Side-chain swaps in a minibinder against glutathione transferase

Target, glutathione transferase from Pentapetalae: MVVKVYGLAYVSLKHVLVCLIEKEIEFETVPVDIFKGEHKDPEFLKLQPFGVLPLIQDGDYSLYESRAIIRYYAEKYKS

Starting binder: PPKTLADHISDAFDEVRRALEAGTFTDRVMEDILDRLRREQGITPRQRRRLARSFRQMRREFNELMARLGLLNN

This is the structural model for those sequences.
């Protein structure tokens, strides 16, 4: 199961991607076009009710907020 | 405190962003950044592949934004 990272690498994902790459965690990005308001689409709000990015999905587990995501992976992959 | 590998990777993302915004980002620029990270920081082949993928994604996102705003070319 590959970690899905929602957001735009150019805009908001830097700190999350740095963490995942440094720890060699396999992931794919799912673009969410904030300029078209996709972070407020009903389908996205089912995943993240506040319409906030970045969001990760790791299997059935979802987590949002960059610092929380980084802390989660720091604890999971201590190195 | 000394810079970590994560700090160096973060700086590389900033370098790519600046190059995109300046209109100077190319595949050669990307490869030079990645070669420097390998030489100086010892990034693994997997880290290099993920960085390259992420930088190409940044370029695609940036180009799409500029096209939408009518800011590419002329």
């Amino acid at each position: 199961m590959v970690v899905k990272v929602y957001g735009l690498a150019y805009v908001s994902l830097k700190h999350v991607l740095v963490c995942l790459i440094e720890k060699e965690i396999e992931f794919e990005t799912v673009p969410v076009d904030i300029f078209k308001g996709e972070h407020k689409d009903p389908e996205f709000l089912k995943l993240q009710p506040f319409g906030v990015l970045p969001l990760i999905q790791d299997g059935d587990y979802s987590l949002y907020e960059s610092r929380a995501i980084i802390r989660y992976y720091a604890e999971k992959y201590k190195s | 405190p000394p810079k970590t590998l994560a700090d160096h990777i973060s700086d590389a993302f900033d370098e790519v962003r600046r190059a995109l915004e300046a209109g100077t980002f190319t595949d050669r620029v990307m490869e030079d950044i990645l070669d420097r990270l390998r030489r100086e920081q010892g990034i693994t082949p997997r880290q290099r592949r993920r960085l390259a993928r992420s930088f190409r994604q940044m370029r695609r996102e940036f180009n799409e934004l500029m096209a939408r705003l009518g800011l590419l070319n002329n």

Every structure and effect described here came from computational prediction, not from measurement.

Step 1. The variant with R to E at position 50 and R to M at position 68 was predicted to bind far less tightly than the starting design. The binder's R50 had rested against target I21 and F27 and formed a salt bridge with E26, while its R68 had paired with target D33. The variant could not be placed reliably, but both bridging charges were gone, and the new glutamate may have repelled E26.

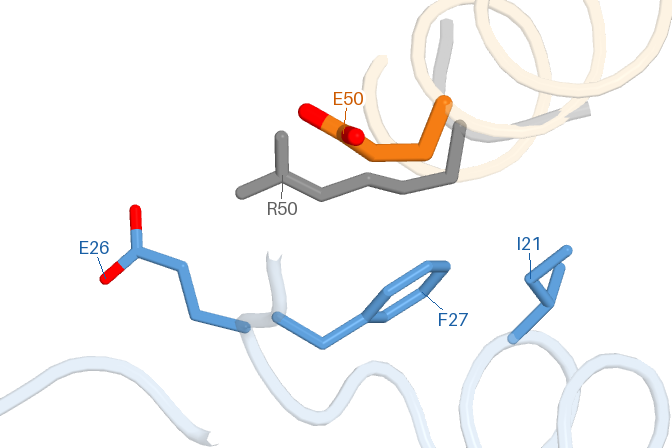
R to E at position 50, overlaid on the earlier pose near target I21, E26 and F27, with the old side chain gray, the new one orange and target residues blue. Only one of the repeated predictions is pictured each time, with dashes for its possible hydrogen bonds; the description keeps to bonds found in a majority of the models.

Step 2. Swapping F to Y at position 13 and L to M at position 51 appeared to impair predicted binding. In the binder's first helix, F13 had covered target K14, L17, V18 and I21. Tyrosine lost L17, whereas M51 kept leucine's contact with target I21. A hydroxyl may have suited this largely nonpolar patch poorly, although the swaps were not separated.

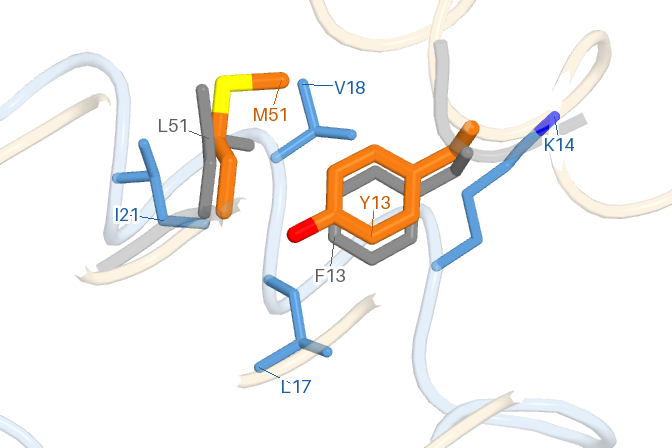
F to Y at position 13 and L to M at position 51, with target K14, L17, V18 and I21.

Step 3. There was reason to expect that R to H at position 17 and R to Q at position 50 made binding stronger. Histidine stayed against target Y10. Glutamine gave up the salt bridge to target E26 but kept I21 and F27, and its amide hydrogen-bonded to the backbone of I25. Elsewhere, binder L20 reached target Y10 and binder R46 engaged target E24. These gains plausibly outweighed the lost bridge, and both swaps were carried forward.

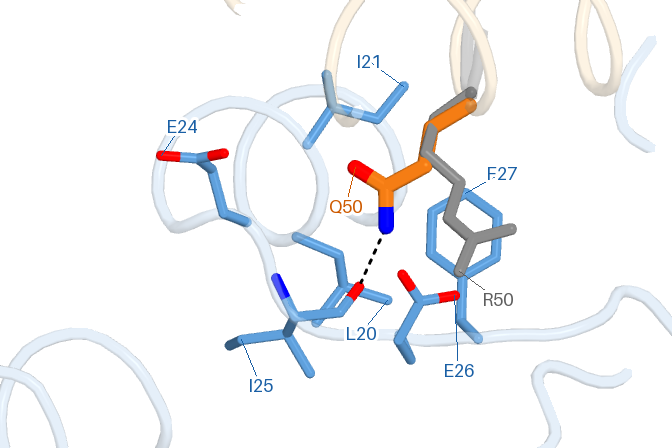
R to Q at position 50, with target I21, I25, E26 and F27.

Step 4. Applied to this new binder, L to M at position 5 and F to W at position 13 were predicted to be roughly neutral. Methionine still touched target E22, and tryptophan covered K14, L17 and V18, though no longer I21. The patch seemed to tolerate a larger aromatic ring, but neither swap was kept.

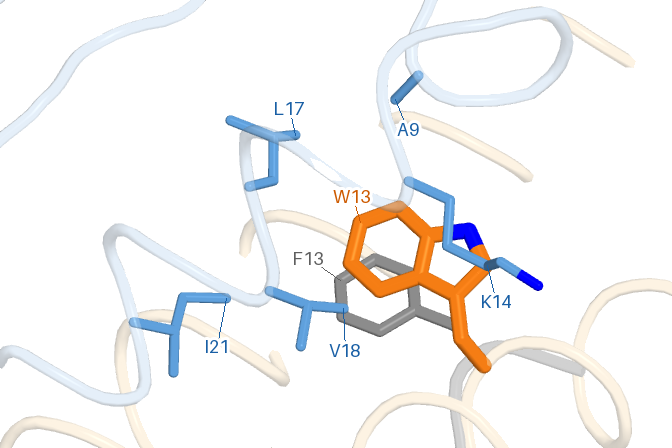
F to W at position 13, with target K14, L17, V18 and I21.

Step 5. Our calculations indicated that S to Y at position 10, H to W at position 17 and E to I at position 61 strongly disfavored complex formation. The new tyrosine hydrogen-bonded to target K14, and tryptophan remained on target Y10. However, binder E61 had hydrogen-bonded to the backbone of target A9 and Y10, which an isoleucine side chain cannot do, and binder E21 also lost its bond to target Y10. Loosening this loop probably cost more than the additions supplied.

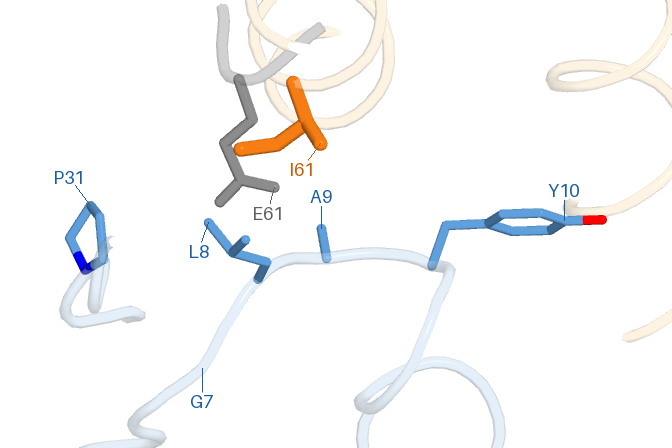
E to I at position 61, with target L8, A9 and Y10.

Step 6. With M to L at position 58 and F to L at position 62, the binder was predicted to bind less tightly than the best design so far. L58 still met target A9 and Y10, but L62 only grazed Y10, which also lost its contacts with binder H17, L20 and E21. The leucines may have been the wrong shape to enclose that ring.

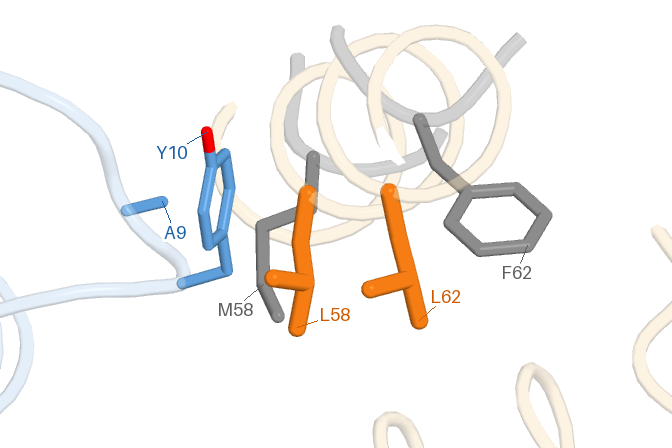
M to L at position 58 and F to L at position 62, with target A9 and Y10.

Step 7. Together, A to Y at position 6, I to L at position 9 and Q to R at position 50 appeared to weaken modelled binding. Y6 gained a hydrogen bond to target H15, and L9 kept isoleucine's contacts. Arginine recovered its bridge to target E26, but the bond to the I25 backbone went, and binder R46 let go of target E24 and E26. The two arginines may have competed for one acidic patch.

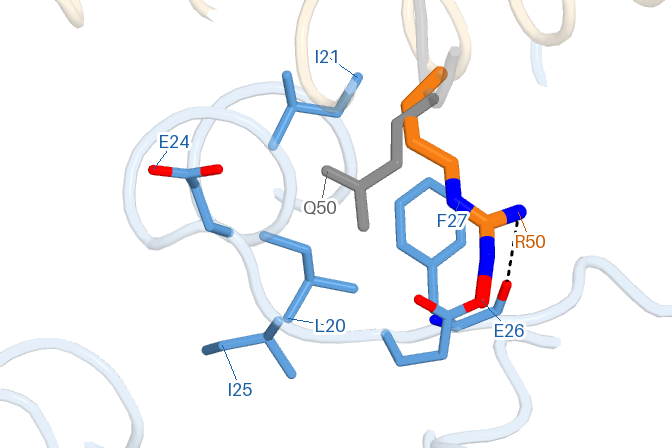
Q to R at position 50, with target E24, I25, E26 and F27.

Step 8. There was reason to expect that R to M at position 49, M to S at position 58 and F to Y at position 62 made binding weaker. Binder R49 had formed a salt bridge with target E26, whereas methionine found no lasting partner. The small serine lost target A9, although both it and Y62 touched target Y10. Either the missing charge or the thinner packing could have contributed.

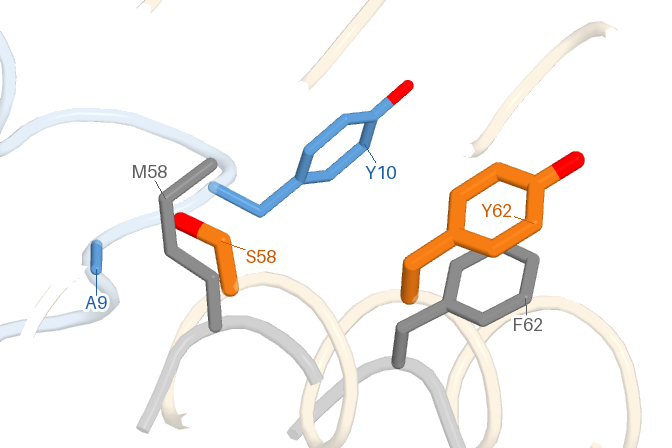
M to S at position 58 and F to Y at position 62, with target A9 and Y10.

Step 9. Applied together, L to R at position 51, Q to H at position 57 and L to F at position 65 were predicted to be highly detrimental. Binder L51 had lain against target I21 and binder L65 against target F35, while Q57 had hardly reached the target. No dependable arrangement emerged for the variant. Forcing a charge against nonpolar I21 was one plausible cause.

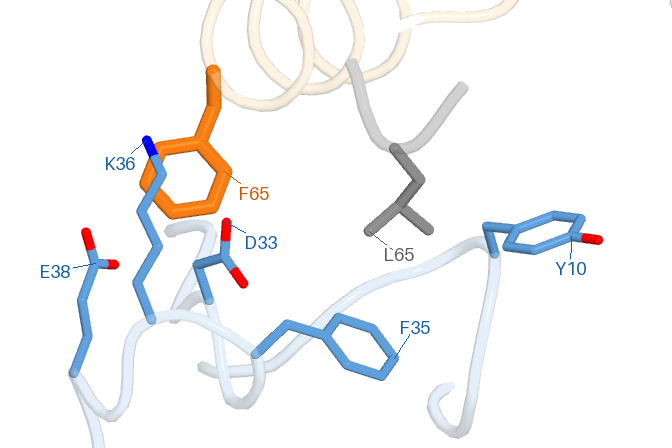
L to F at position 65, overlaid on the earlier pose near target D33, F35 and K36.

Step 10. Our calculations indicated that L to M at position 5, S to L at position 10 and L to H at position 65 favored complex formation. Serine had only brushed target K14 and V18, whereas leucine settled against K14, H15 and V18. M5 lost steady contact with target E22, and H65 stayed on target F35. Fuller packing along the target helix seemed the likeliest explanation, though it was not isolated. All three swaps were carried forward.

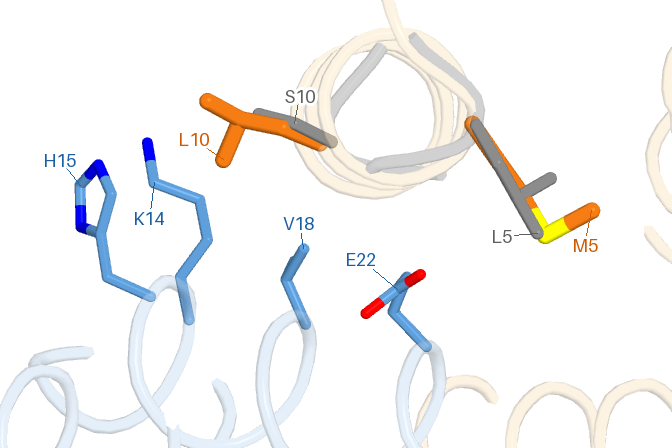
S to L at position 10 and L to M at position 5, with target K14, H15, V18 and E22.

Step 11. The variant with Q to T at position 50, Q to E at position 57 and E to M at position 61 was predicted to bind far less tightly than the best design so far. T50 retained target I21 and F27, and E57 added a hydrogen bond to target T29. M61 lay against the target loop but lost the backbone bonds to A9 and Y10. As in step 5, nonpolar contact seemed a poor substitute for them.

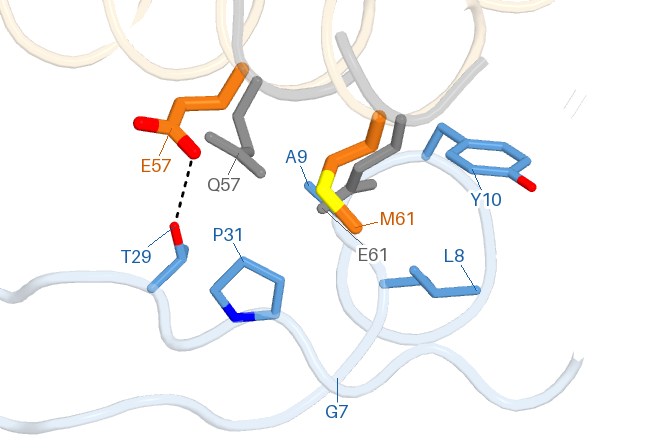
E to M at position 61 and Q to E at position 57, with target L8, A9, Y10, T29 and P31.

Step 12. Swapping F to R at position 13, F to Y at position 62 and R to K at position 68 appeared to impair computed binding severely. Y62 and K68 kept their respective target partners, Y10 and K36. R13 bonded to the backbone of target A9 and Y10, but abandoned L17, V18 and I21 and sat close to positively charged K14. Lost hydrophobic cover and repulsion probably both mattered.

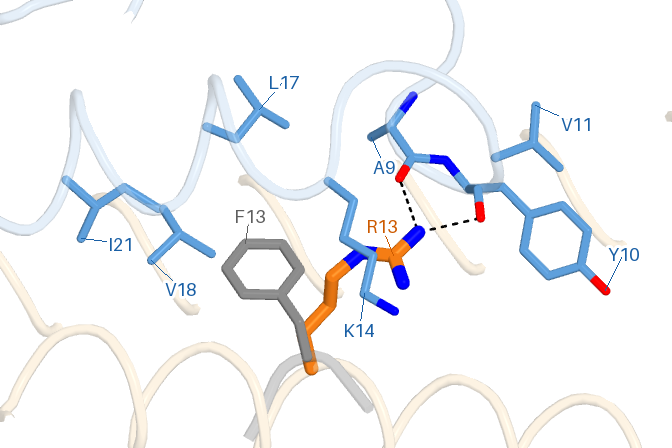
F to R at position 13, with target A9, Y10, K14, L17, V18 and I21.

Step 13. There was reason to expect that I to L at position 9, H to R at position 17 and H to L at position 65 made binding weaker. Each kept its target partner: V18, Y10 and F35, respectively. Binder L20 left target Y10 while binder E21 gained packing there, so the contacts offered no clear explanation.

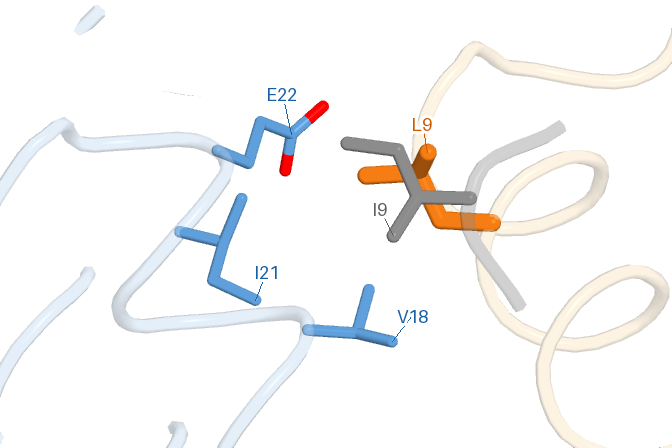
I to L at position 9, with target V18, I21 and E22.

Step 14. Applied to the best design so far, I to F at position 9, F to N at position 13 and R to A at position 68 were predicted to be detrimental. F9 spread from target V18 to I21 and E22, but N13 retained only target K14, and A68 lost target K36. Extra bulk one helical turn away apparently could not replace the ring at position 13.

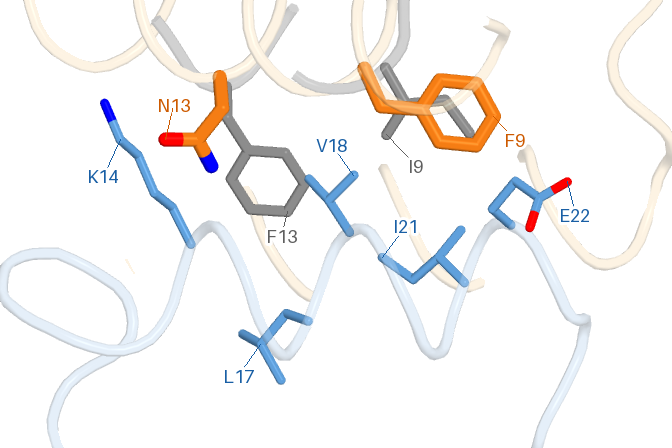
F to N at position 13 and I to F at position 9, with target K14, L17, V18, I21 and E22.

Step 15. Our calculations indicated that M to F at position 58, H to Q at position 65 and R to L at position 68 disfavored complex formation. Q65 stayed on target F35, which L68 only skimmed after leaving K36. F58 added target K14, but binder F13 lost target L17, and binder L20 and E21 lost target Y10. The rigid ring may have crowded its neighbors.

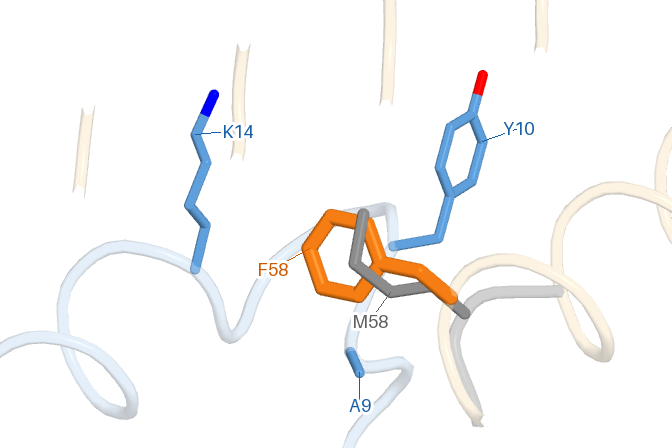
M to F at position 58, with target A9, Y10 and K14.

Step 16. The variant with I to L at position 9 and R to I at position 46 was predicted to bind about as tightly as the best design so far, and was not kept. L9 still met target V18. I46 touched target E24 but lost the bond to its backbone and the bridge to E26, suggesting that these polar contacts were dispensable here.

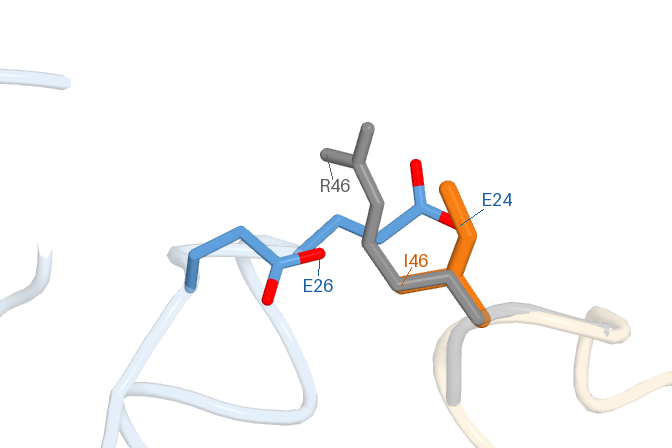
R to I at position 46, with target E24 and E26.

Step 17. Swapping Q to R at position 50, E to D at position 61 and F to H at position 62 appeared to impair predicted binding. D61 preserved the backbone bonds to target A9 and Y10, and H62 stayed on Y10. R50 bridged to target E26 while binder R46 again lost target E24. That loss alone was a doubtful cause given step 16, and the shorter acid or more polar ring may have contributed.

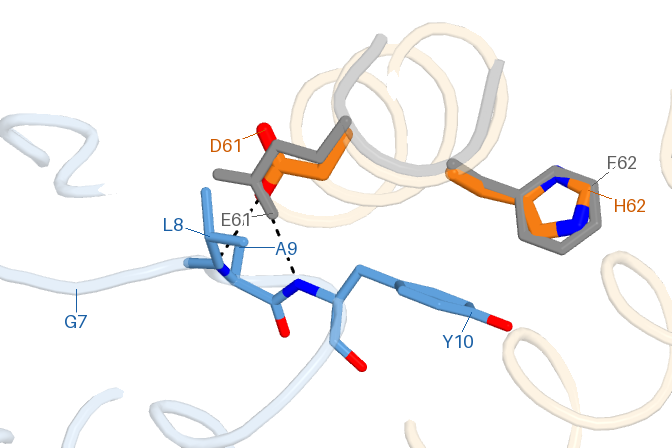
E to D at position 61 and F to H at position 62, with target L8, A9 and Y10.

The best design overall came from step 10 and carried M5, L10, H17, Q50 and H65. It was predicted to bind far better than the start, with a confidently modelled interface.

Final binder: PPKTMADHILDAFDEVHRALEAGTFTDRVMEDILDRLRREQGITPRQRRQLARSFRQMRREFNEHMARLGLLNN

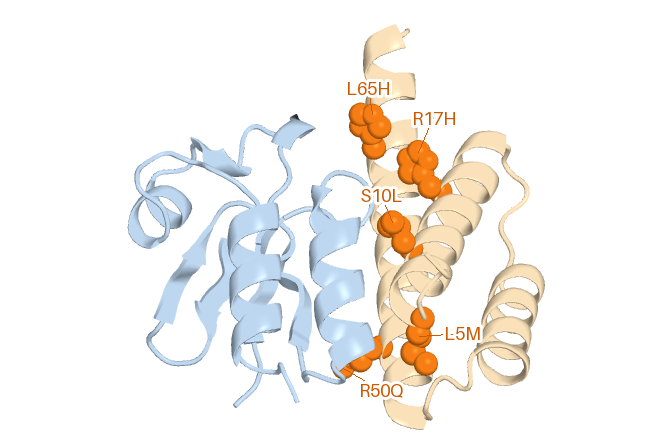
The final complex, with the target pale blue, the binder pale orange and side chains changed from the start as orange spheres.

Against the target helix from K14 to I21, the predictions favored a nonpolar binder face: phenylalanine at 13, with tryptophan tolerated, supported by aliphatic residues at 9, 10 and 51. Around target A9 and Y10, they favored binder E61 for backbone hydrogen bonds, with H17, L20, E21, M58 and F62 surrounding the tyrosine. Neutral glutamine was preferred at binder position 50, against target I21 and F27. Since swaps always came in groups, the choices to avoid remained inferences: polar or charged residues at 13, a charge at 50 or 51, nonpolar residues at 61, and reshaped packing at 58 and 62.